# Designing a minibinder for a DUF488 domain-containing protein

This site on a DUF488 domain-containing protein poses a mixed chemical problem. Leucine and tryptophan side chains sit among arginines, aspartates and exposed loop backbone, so a binder has to cover greasy surface without stranding polar groups away from water. The structures and binding effects here all come from computation, not experiment.

Target: MAPKRQCAAMTTIMTKRIYEAPASSDGARVLVDRLWPRGVSRDAAQLTDWLRDIAPSNELRELFHSKPELWDEFCERYARELDAHPQALKPLKDLVAKAPVTLLYASREEAHNNAVALKNYLEGRQSEEGGSPAADGRRE

Starting 68-residue minibinder: QQEDLEEEIEQMLYYEAQEQFSEIYYEIYKNNPGISDATLEKIYKILYKEFHKKFKKKLKKFKKLLKQ

The predicted pose of the binder on its target:
Amino acid sequence: MAPKRQCAAMTTIMTKRIYEAPASSDGARVLVDRLWPRGVSRDAAQLTDWLRDIAPSNELRELFHSKPELWDEFCERYARELDAHPQALKPLKDLVAKAPVTLLYASREEAHNNAVALKNYLEGRQSEEGGSPAADGRRE
Amino acid sequence: QQEDLEEEIEQMLYYEAQEQFSEIYYEIYKNNPGISDATLEKIYKILYKEFHKKFKKKLKKFKKLLKQ
């Protein structure tokens, strides 16, 4: 019996700077920043939704803004913020369950930003929810 | 050191203004799903100008204080 209930077979989650041109491969385009991006018209953004309430708090942003070496701490704190507000995640989880989603962000830092942290959070929680406790630390 | 502090204050004040702008703009966006993009663009420009004028005034005041 295949575990189709991992159902929650999460479709692809991508991240992309909002300043890059929209593409059909983006799927659902979701802005996850607290601030509307400078210089982007609503028409140019072609958003499926703006989920401002899911963005990191101002306090967390300030921590990371001046101390990029604290990426791991940022991700841990952001995960705690997300855990505390599951209702804010609901719309995003619904989109991800149905189709590919691209998380949009404005930061010039493409590897270490809130969208990447959110993607990692969702992928980690999805594994944990869909299977036995994957906390075995099998990573090397 | 003085110039580093001025830059830090400028960034904080700018972010405060952008935060206030984004909060109001988001409420309009969220509560008016049928609003046209052209209308939203006009609202964006009006709100952005309003909040960033306040930013400029605050920055000028802080620069005067820091010269002391």
């Amino acid at each position: 019996m295949a575990p189709k209930r991992q159902c929650a077979a999460m479709t692809t989650i991508m991240t992309k700077r909002i300043y890059e041109a929209p593409a059909s491969s983006d799927g659902a385009r979701v802005l996850v920043d607290r601030l509307w991006p400078r210089g982007v018209s609503r028409d140019a953004a072609q958003l499926t939704d703006w989920l401002r309430d899911i963005a990191p708090s101002n306090e967390l942003r300030e921590l990371f803004h001046s101390k990029p070496e604290l990426w791991d701490e940022f991700c841990e704190r952001y995960a705690r913020e997300l855990d505390a507000h599951p209702q804010a995640l609901k719309p995003l989880k619904d989109l991800v369950a149905k189709a590919p989603v691209t998380l949009l962000y404005a930061s010039r830092e493409e590897a270490h930003n809130n969208a990447v942290a959110l993607k990692n959070y969702l992928e980690g929680r999805q594994s944990e929810e869909g299977g036995s406790p994957a906390a075995d630390g099998r990573r090397e | 050191q003085q110039e580093d502090l001025e830059e830090e204050i400028e960034q904080m004040l700018y972010y405060e203004a952008q935060e206030q702008f984004s909060e109001i703009y988001y409420e309009i966006y969220k509560n008016n799903p049928g609003i046209s993009d052209a209308t939203l663009e006009k609202i964006y420009k009006i709100l952005y100008k309003e909040f960033h004028k306040k930013f400029k005034k605050k920055l000028k005041k802080f620069k005067k204080l820091l010269k002391q």

Binder helix 1 runs across target loop residues L35, W36 and W50, while helix 2 lies near target S41 and R42. Each mutant is made from and compared with the baseline, the best design so far. Residues belong to the binder unless marked as the target's.

## Y25F

With Y25F, predicted affinity stays about where it was. Either ring at this helix 1 position rests against target W36 and W50, suggesting that the hydroxyl adds little in this setting. The baseline keeps Y25.

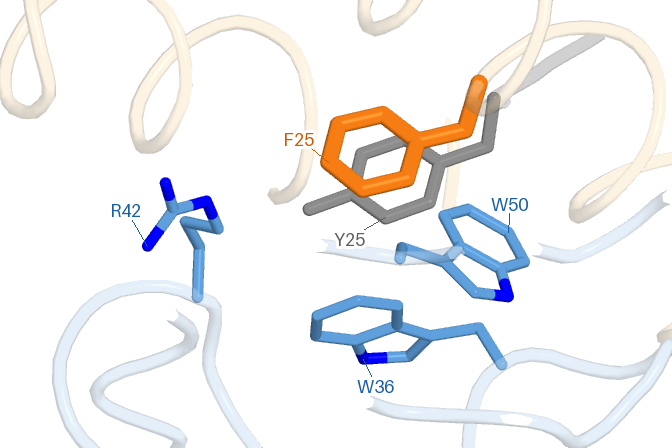
Y25F, with the old side chain in gray, the new one in orange, and target W36, R42 and W50 in blue. The close-ups each come from a single predicted structure, whose polar contacts are dashed; only those that persist from model to model count as bonds in the text.

## Y29D+D37N

Here's what Y29D+D37N does to this binder: it raises predicted affinity. On helix 1, Y29 contacts target R42 and W50 and hydrogen-bonds to the latter's backbone; D29 trades all that for a salt bridge to target R42. On helix 2, N37 gives up its predecessor's bridge to that arginine but removes a negative charge near target D43.

Relocating the acid plausibly preserves the attraction while easing repulsion, though neither mutation is tested alone. Both enter the baseline.

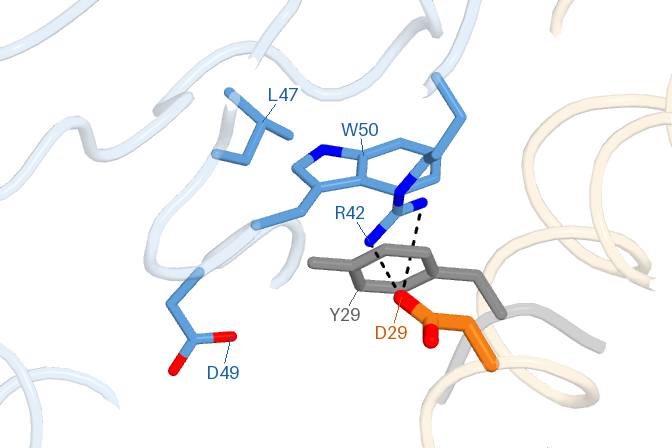
Y29D beside target R42, L47, D49 and W50.

## E19A+E41A+Y44M

The predicted effect of E19A+E41A+Y44M on binding is strongly negative, and no reliable binding mode emerges. In the baseline, E19 on helix 1 touches target L35 and hydrogen-bonds to target N58. On helix 2, E41 bonds to the backbone of target R42 and Y44 lies against target W36. Stripping polar groups and a ring together may remove too much support. The baseline stands.

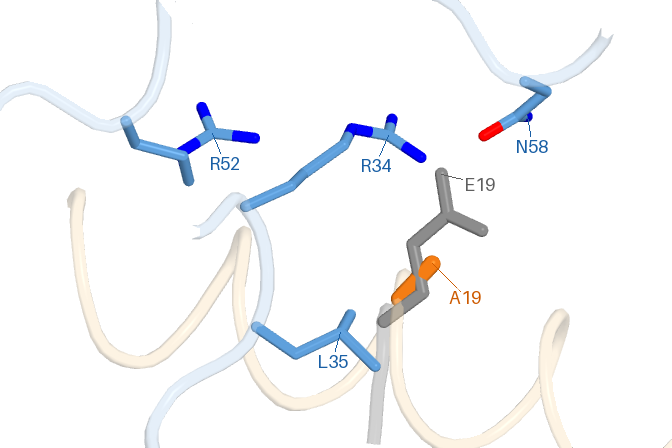
E19A with target R34, L35, R52 and N58.

## E19Y+Y25W

Following E19Y+Y25W, the modelled complex is less stable. Y19 still touches target L35 but loses the hydrogen bond to target N58, and the bulkier W25 keeps target W36 while exchanging target W50 for R42. Those losses may outweigh new salt bridges from E23 to target R34 and R52. Neither mutation is kept.

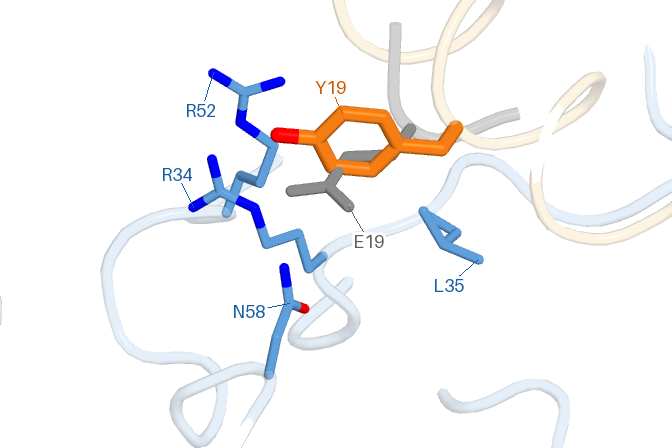
E19Y among target R34, L35, R52 and N58.

## Q18F+S22W+E23W

Note: Q18F+S22W+E23W is expected to weaken the complex greatly. Baseline Q18 and S22 both touch target L35 and hydrogen-bond to the backbone of target W36, while E23 only grazes target R52. Large aromatics along this face of helix 1 probably crowd the loop and disrupt those bonds, although the mutant's placement is too uncertain to tell. The baseline is unchanged.

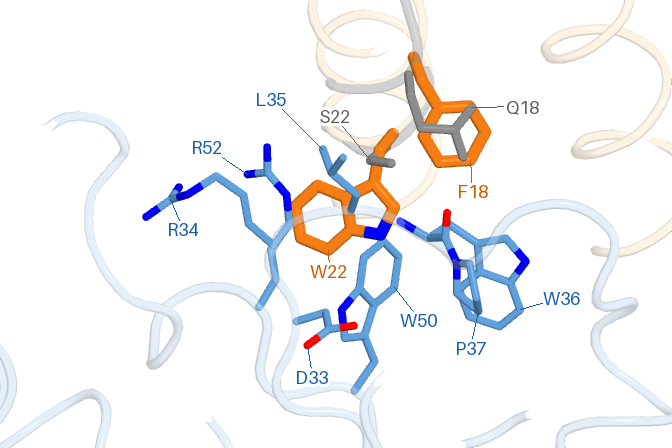
S22W and Q18F, overlaid on the earlier design's pose, near target L35, W36, P37 and W50.

## Q18L+E41R

With Q18L+E41R, predicted affinity falls sharply, leaving no dependable model of the complex. Leucine's side chain cannot reproduce the bond from Q18 to the backbone of target W36. E41R removes an acid near target D43, but replaces a backbone partner of target R42 with a positive charge beside that arginine. Either mutation could be responsible, and both are dropped.

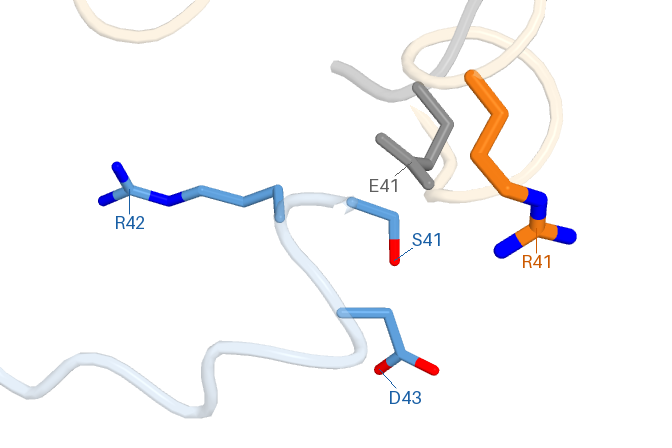
E41R next to target S41, R42 and D43.

## Y26R

Here's what Y26R does: it lowers computed affinity drastically. Y26, on helix 1, lies against target W50, R52 and D53, and the mutant has no well-defined bound position. Arginine might seem a partner for the aspartate, but it probably sacrifices useful nonpolar packing while bringing like charge toward target R52. Y26 stays.

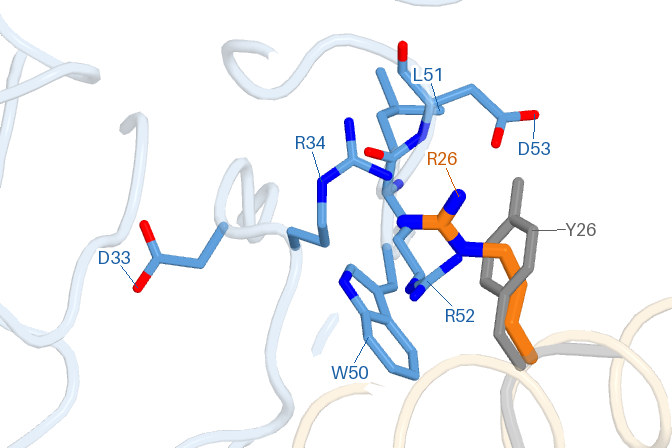
Y26R, overlaid on the earlier design's pose, near target R34, W50, R52 and D53.

## E19D

The effect of E19D on predicted binding is positive. D19 retains the glutamate's contact with target L35 and hydrogen bond to target N58, and adds salt bridges to target R34 and R52. The charge is identical, so the likely advantage is geometry: a side chain one methylene shorter seems to place the carboxylate better between the arginines.

Elsewhere, Y25 gains a hydrogen bond to target R42, and Q18 loses its bond to the backbone of target W36. E19D joins the baseline.

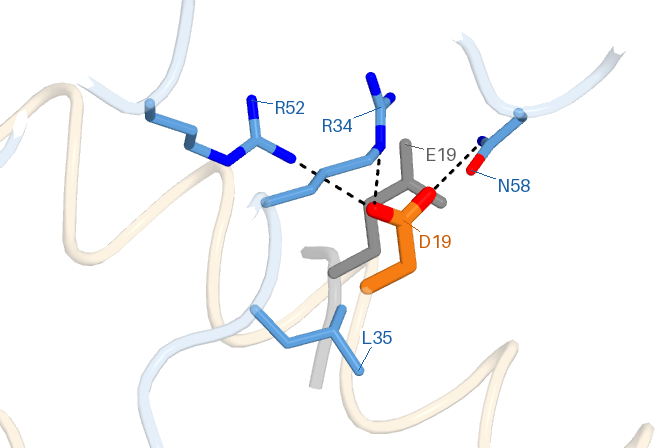
E19D amid target R34, L35, R52 and N58.

## Q18L+Y25K

Following Q18L+Y25K, the complex is predicted to be far less stable, with no trustworthy geometry. Q18 now simply leans on target L35, whereas Y25 contacts target W36, R42 and W50. Lysine removes that ring and puts positive charge near an arginine, making it a reasonable suspect, but Q18L may contribute too. Neither is carried forward.

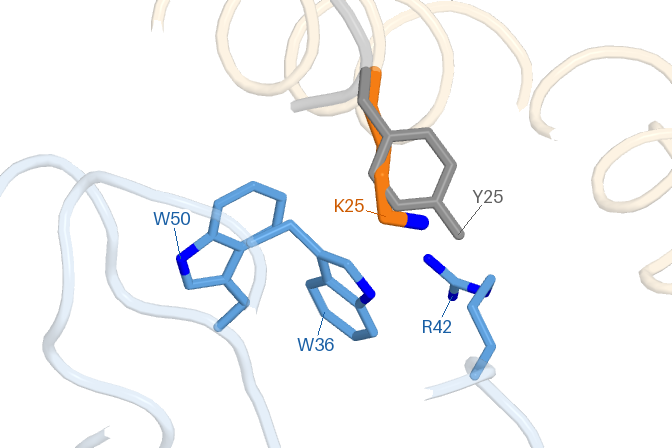
Y25K with target W36, R42 and W50.

## S22A+K30E

Note that S22A+K30E is expected to weaken the complex severely. Alanine lacks the hydroxyl that S22 offers the backbone of target W36. Farther along helix 1, K30E turns a salt bridge with target D53 into potential repulsion. The mutant cannot be placed reliably, and these costs cannot be separated. The baseline holds.

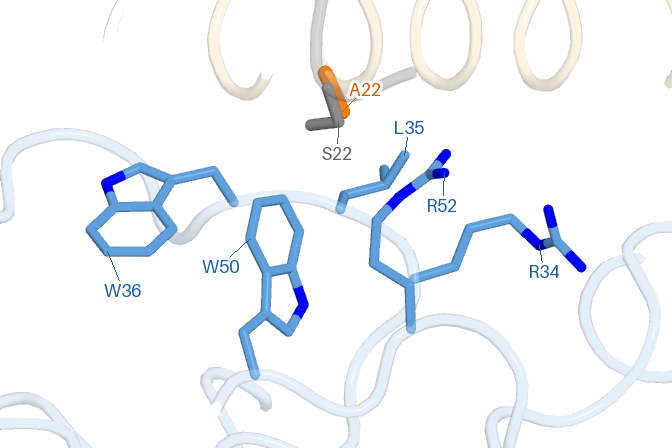
S22A near target L35, W36 and W50.

## Q11Y+Q18M

With Q11Y+Q18M, predicted affinity rises. Early in helix 1, Q11 hardly reaches target H65, whereas Y11 rests against it. M18 contacts target L35 as Q18 does, but a flexible nonpolar chain may suit leucine better than an amide that has lost its backbone partner. Y15 loses its contact with target N58, apparently an affordable price. The pair enters the baseline, with individual contributions unresolved.

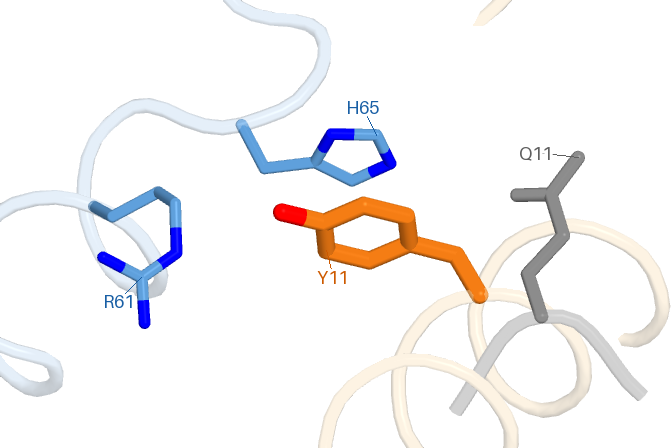
Q11Y beside target R61 and H65.

## Y14W+E23S+E41D

Here's what Y14W+E23S+E41D does: it raises modelled affinity. On helix 1, Y14 only brushes target R38, while W14 settles against target L35. S23 largely relinquishes contact with target R52. On helix 2, D41 turns the glutamate's marginal contact with target S41 and R42 into close packing, with a hydrogen bond to the arginine's backbone. F21 also meets target W36.

Better coverage of the hydrophobic loop and a snugger helix 2 could both help. All three mutations are carried forward.

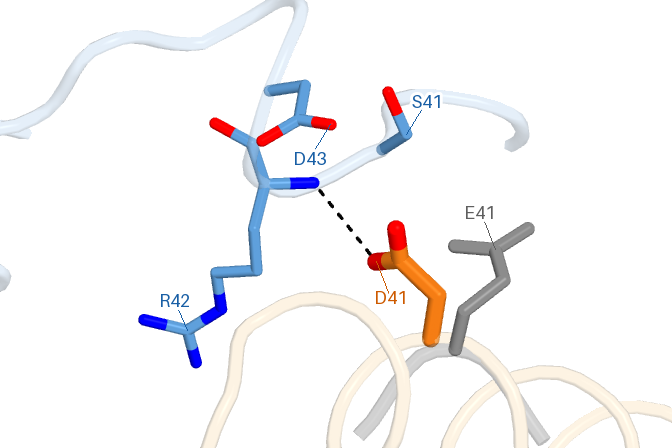
E41D alongside target S41, R42 and D43.

## S22V+Y25N

The computed effect of S22V+Y25N on binding is strongly negative. V22 preserves contact with target L35 and W50 but loses serine's bond to the backbone of target W36. N25 does the reverse, preserving the hydrogen bond to target R42 while losing the ring's packing, including against target W36 and W50. Each substitute seems to do only part of the original job, and neither is kept.

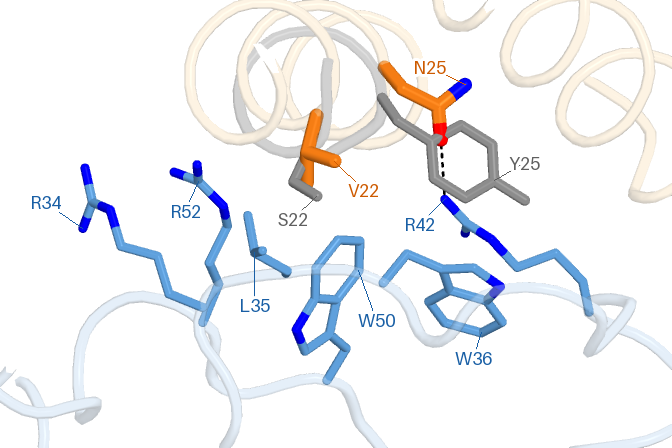
S22V and Y25N with target L35, W36, R42 and W50.

## Y25Q+Y48T

Following Y25Q+Y48T, the modelled complex is much less stable. Q25 still touches target W36 and W50 but lets go of target R42. On helix 2, the short T48 loses tyrosine's packing and hydrogen bond with target R38. D19 and F21 also slip away from target L35 and W36, respectively, suggesting wider loosening. Both tyrosines stay.

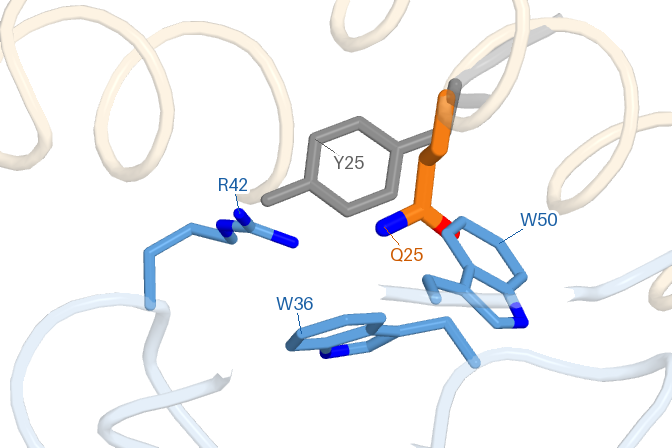
Y25Q among target W36, R42 and W50.

## Y15F+D41S

Note: Y15F+D41S is expected to weaken the complex. On helix 1, F15 keeps contact with target L35 and R61 and adds target R34, but loses the hydrogen bond to target R61. Binder S41 only skims target S41 and R42, without the aspartate's backbone bond. The missing polar interactions are a plausible cause, and the baseline remains as it is.

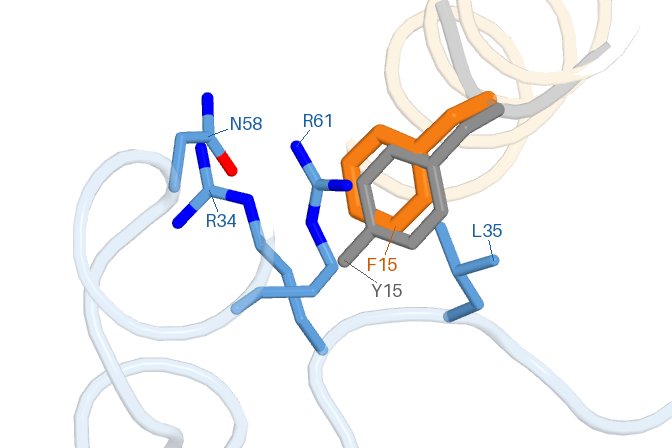
Y15F near target R34, L35, N58 and R61.

## S22E+Y44F

With S22E+Y44F, predicted affinity falls steeply, and no convincing bound arrangement remains. Glutamate brings a longer, charged side chain to the spot where S22 nestles against target L35 and W50 and bonds to the backbone of target W36. On helix 2, F44 keeps a ring but lacks the hydroxyl that Y44 offers the backbone of target G39. Crowding, buried charge and lost backbone bonds could all contribute. Both mutations are dropped.

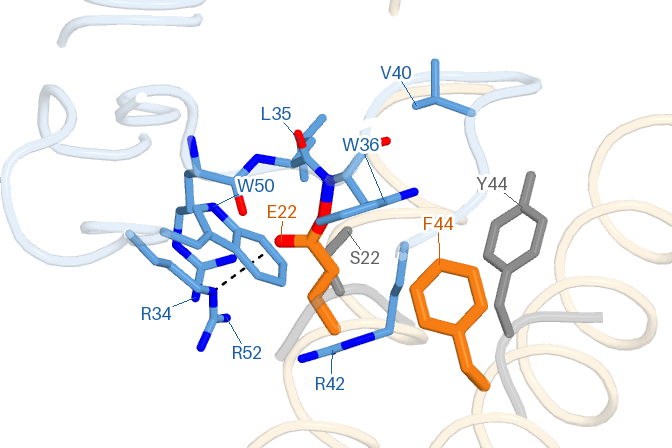
S22E and Y44F near target L35, W36, V40 and W50.

## Y15H+K30W+L40Y

Here's what Y15H+K30W+L40Y does: it greatly lowers predicted affinity. H15 stays against target L35 and R61 but loses the hydrogen bond to the latter. K30, paired with target D49 in this baseline, gives way to a tryptophan that scarcely reaches target W50. On helix 2, Y40 contacts target R42 just as leucine does. The added bulk apparently fails to repay the polar losses, and the mutant is set aside.

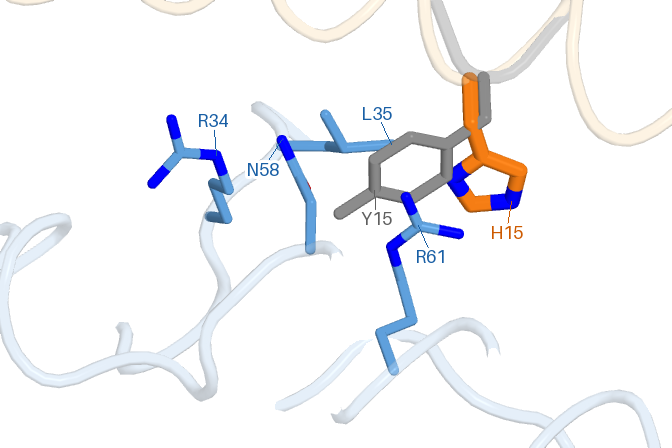
Y15H with target R34, L35, N58 and R61.

## Y26M+L40D

The effect of Y26M+L40D on modelled binding is strongly negative. M26 still touches target W50 and R52, and D40 still touches target R42, so their own contacts don't explain the drop. Nearby, N37 slips off target R42, while D41 loses its contact with target S41 and its bond to the arginine's backbone. A less securely seated helix 2 or the missing ring at position 26 could be responsible. The baseline stands.

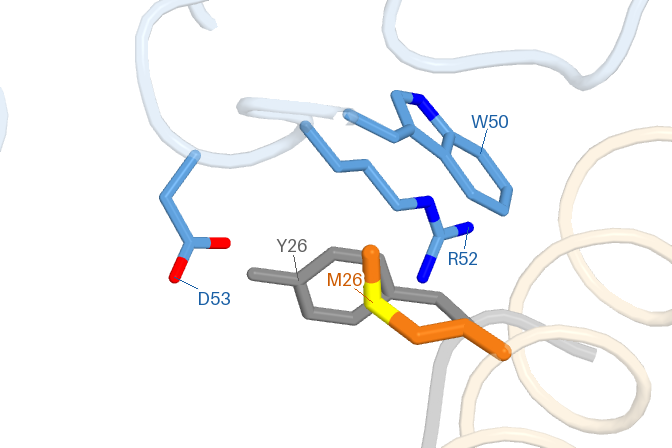
Y26M beside target W50, R52 and D53.

## The final design

The best design overall is the baseline reached with Y14W+E23S+E41D. It carries Q11Y+Y14W+Q18M+E19D+E23S+Y29D+D37N+E41D relative to the start and is predicted to bind far better, with a confidently modelled interface.

Final sequence: QQEDLEEEIEYMLWYEAMDQFSSIYYEIDKNNPGISNATLDKIYKILYKEFHKKFKKKLKKFKKLLKQ

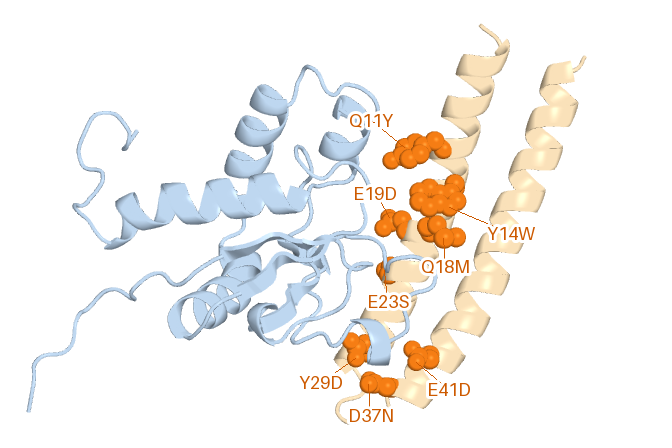
The final complex, with the target in pale blue, the binder in pale orange, and side chains that differ from the start as orange spheres.

## What this target wants from a binder

The predictions favor nonpolar cover for the target's loops: W14, Y15 and M18 around target L35, F21, Y25 and Y44 against target W36, and Y25 and Y26 against target W50. Amid these large side chains, position 22 appears to need a small one that can hydrogen-bond to the target backbone, as serine does.

Around that core, they favor short acids near the target's arginines: D19 between R34 and R52, D29 paired with R42, and D41 at that residue's backbone. K30 supplies a positive partner for target D49 or D53. Tyrosines combine packing with hydrogen bonds, with Y11 and Y15 bonding to target R61, Y44 to the backbone of target G39, and Y48 to target R38.

The models argue against replacing S22, removing the rings at 25 and 26, putting positive charge at 25, 26 or 41, and trading polar contacts for bulk alone. Most of these preferences are inferred from combined mutations. The most direct evidence is for aspartate over glutamate at 19, tyrosine over arginine at 26, and tolerance of phenylalanine at 25 in the starting design.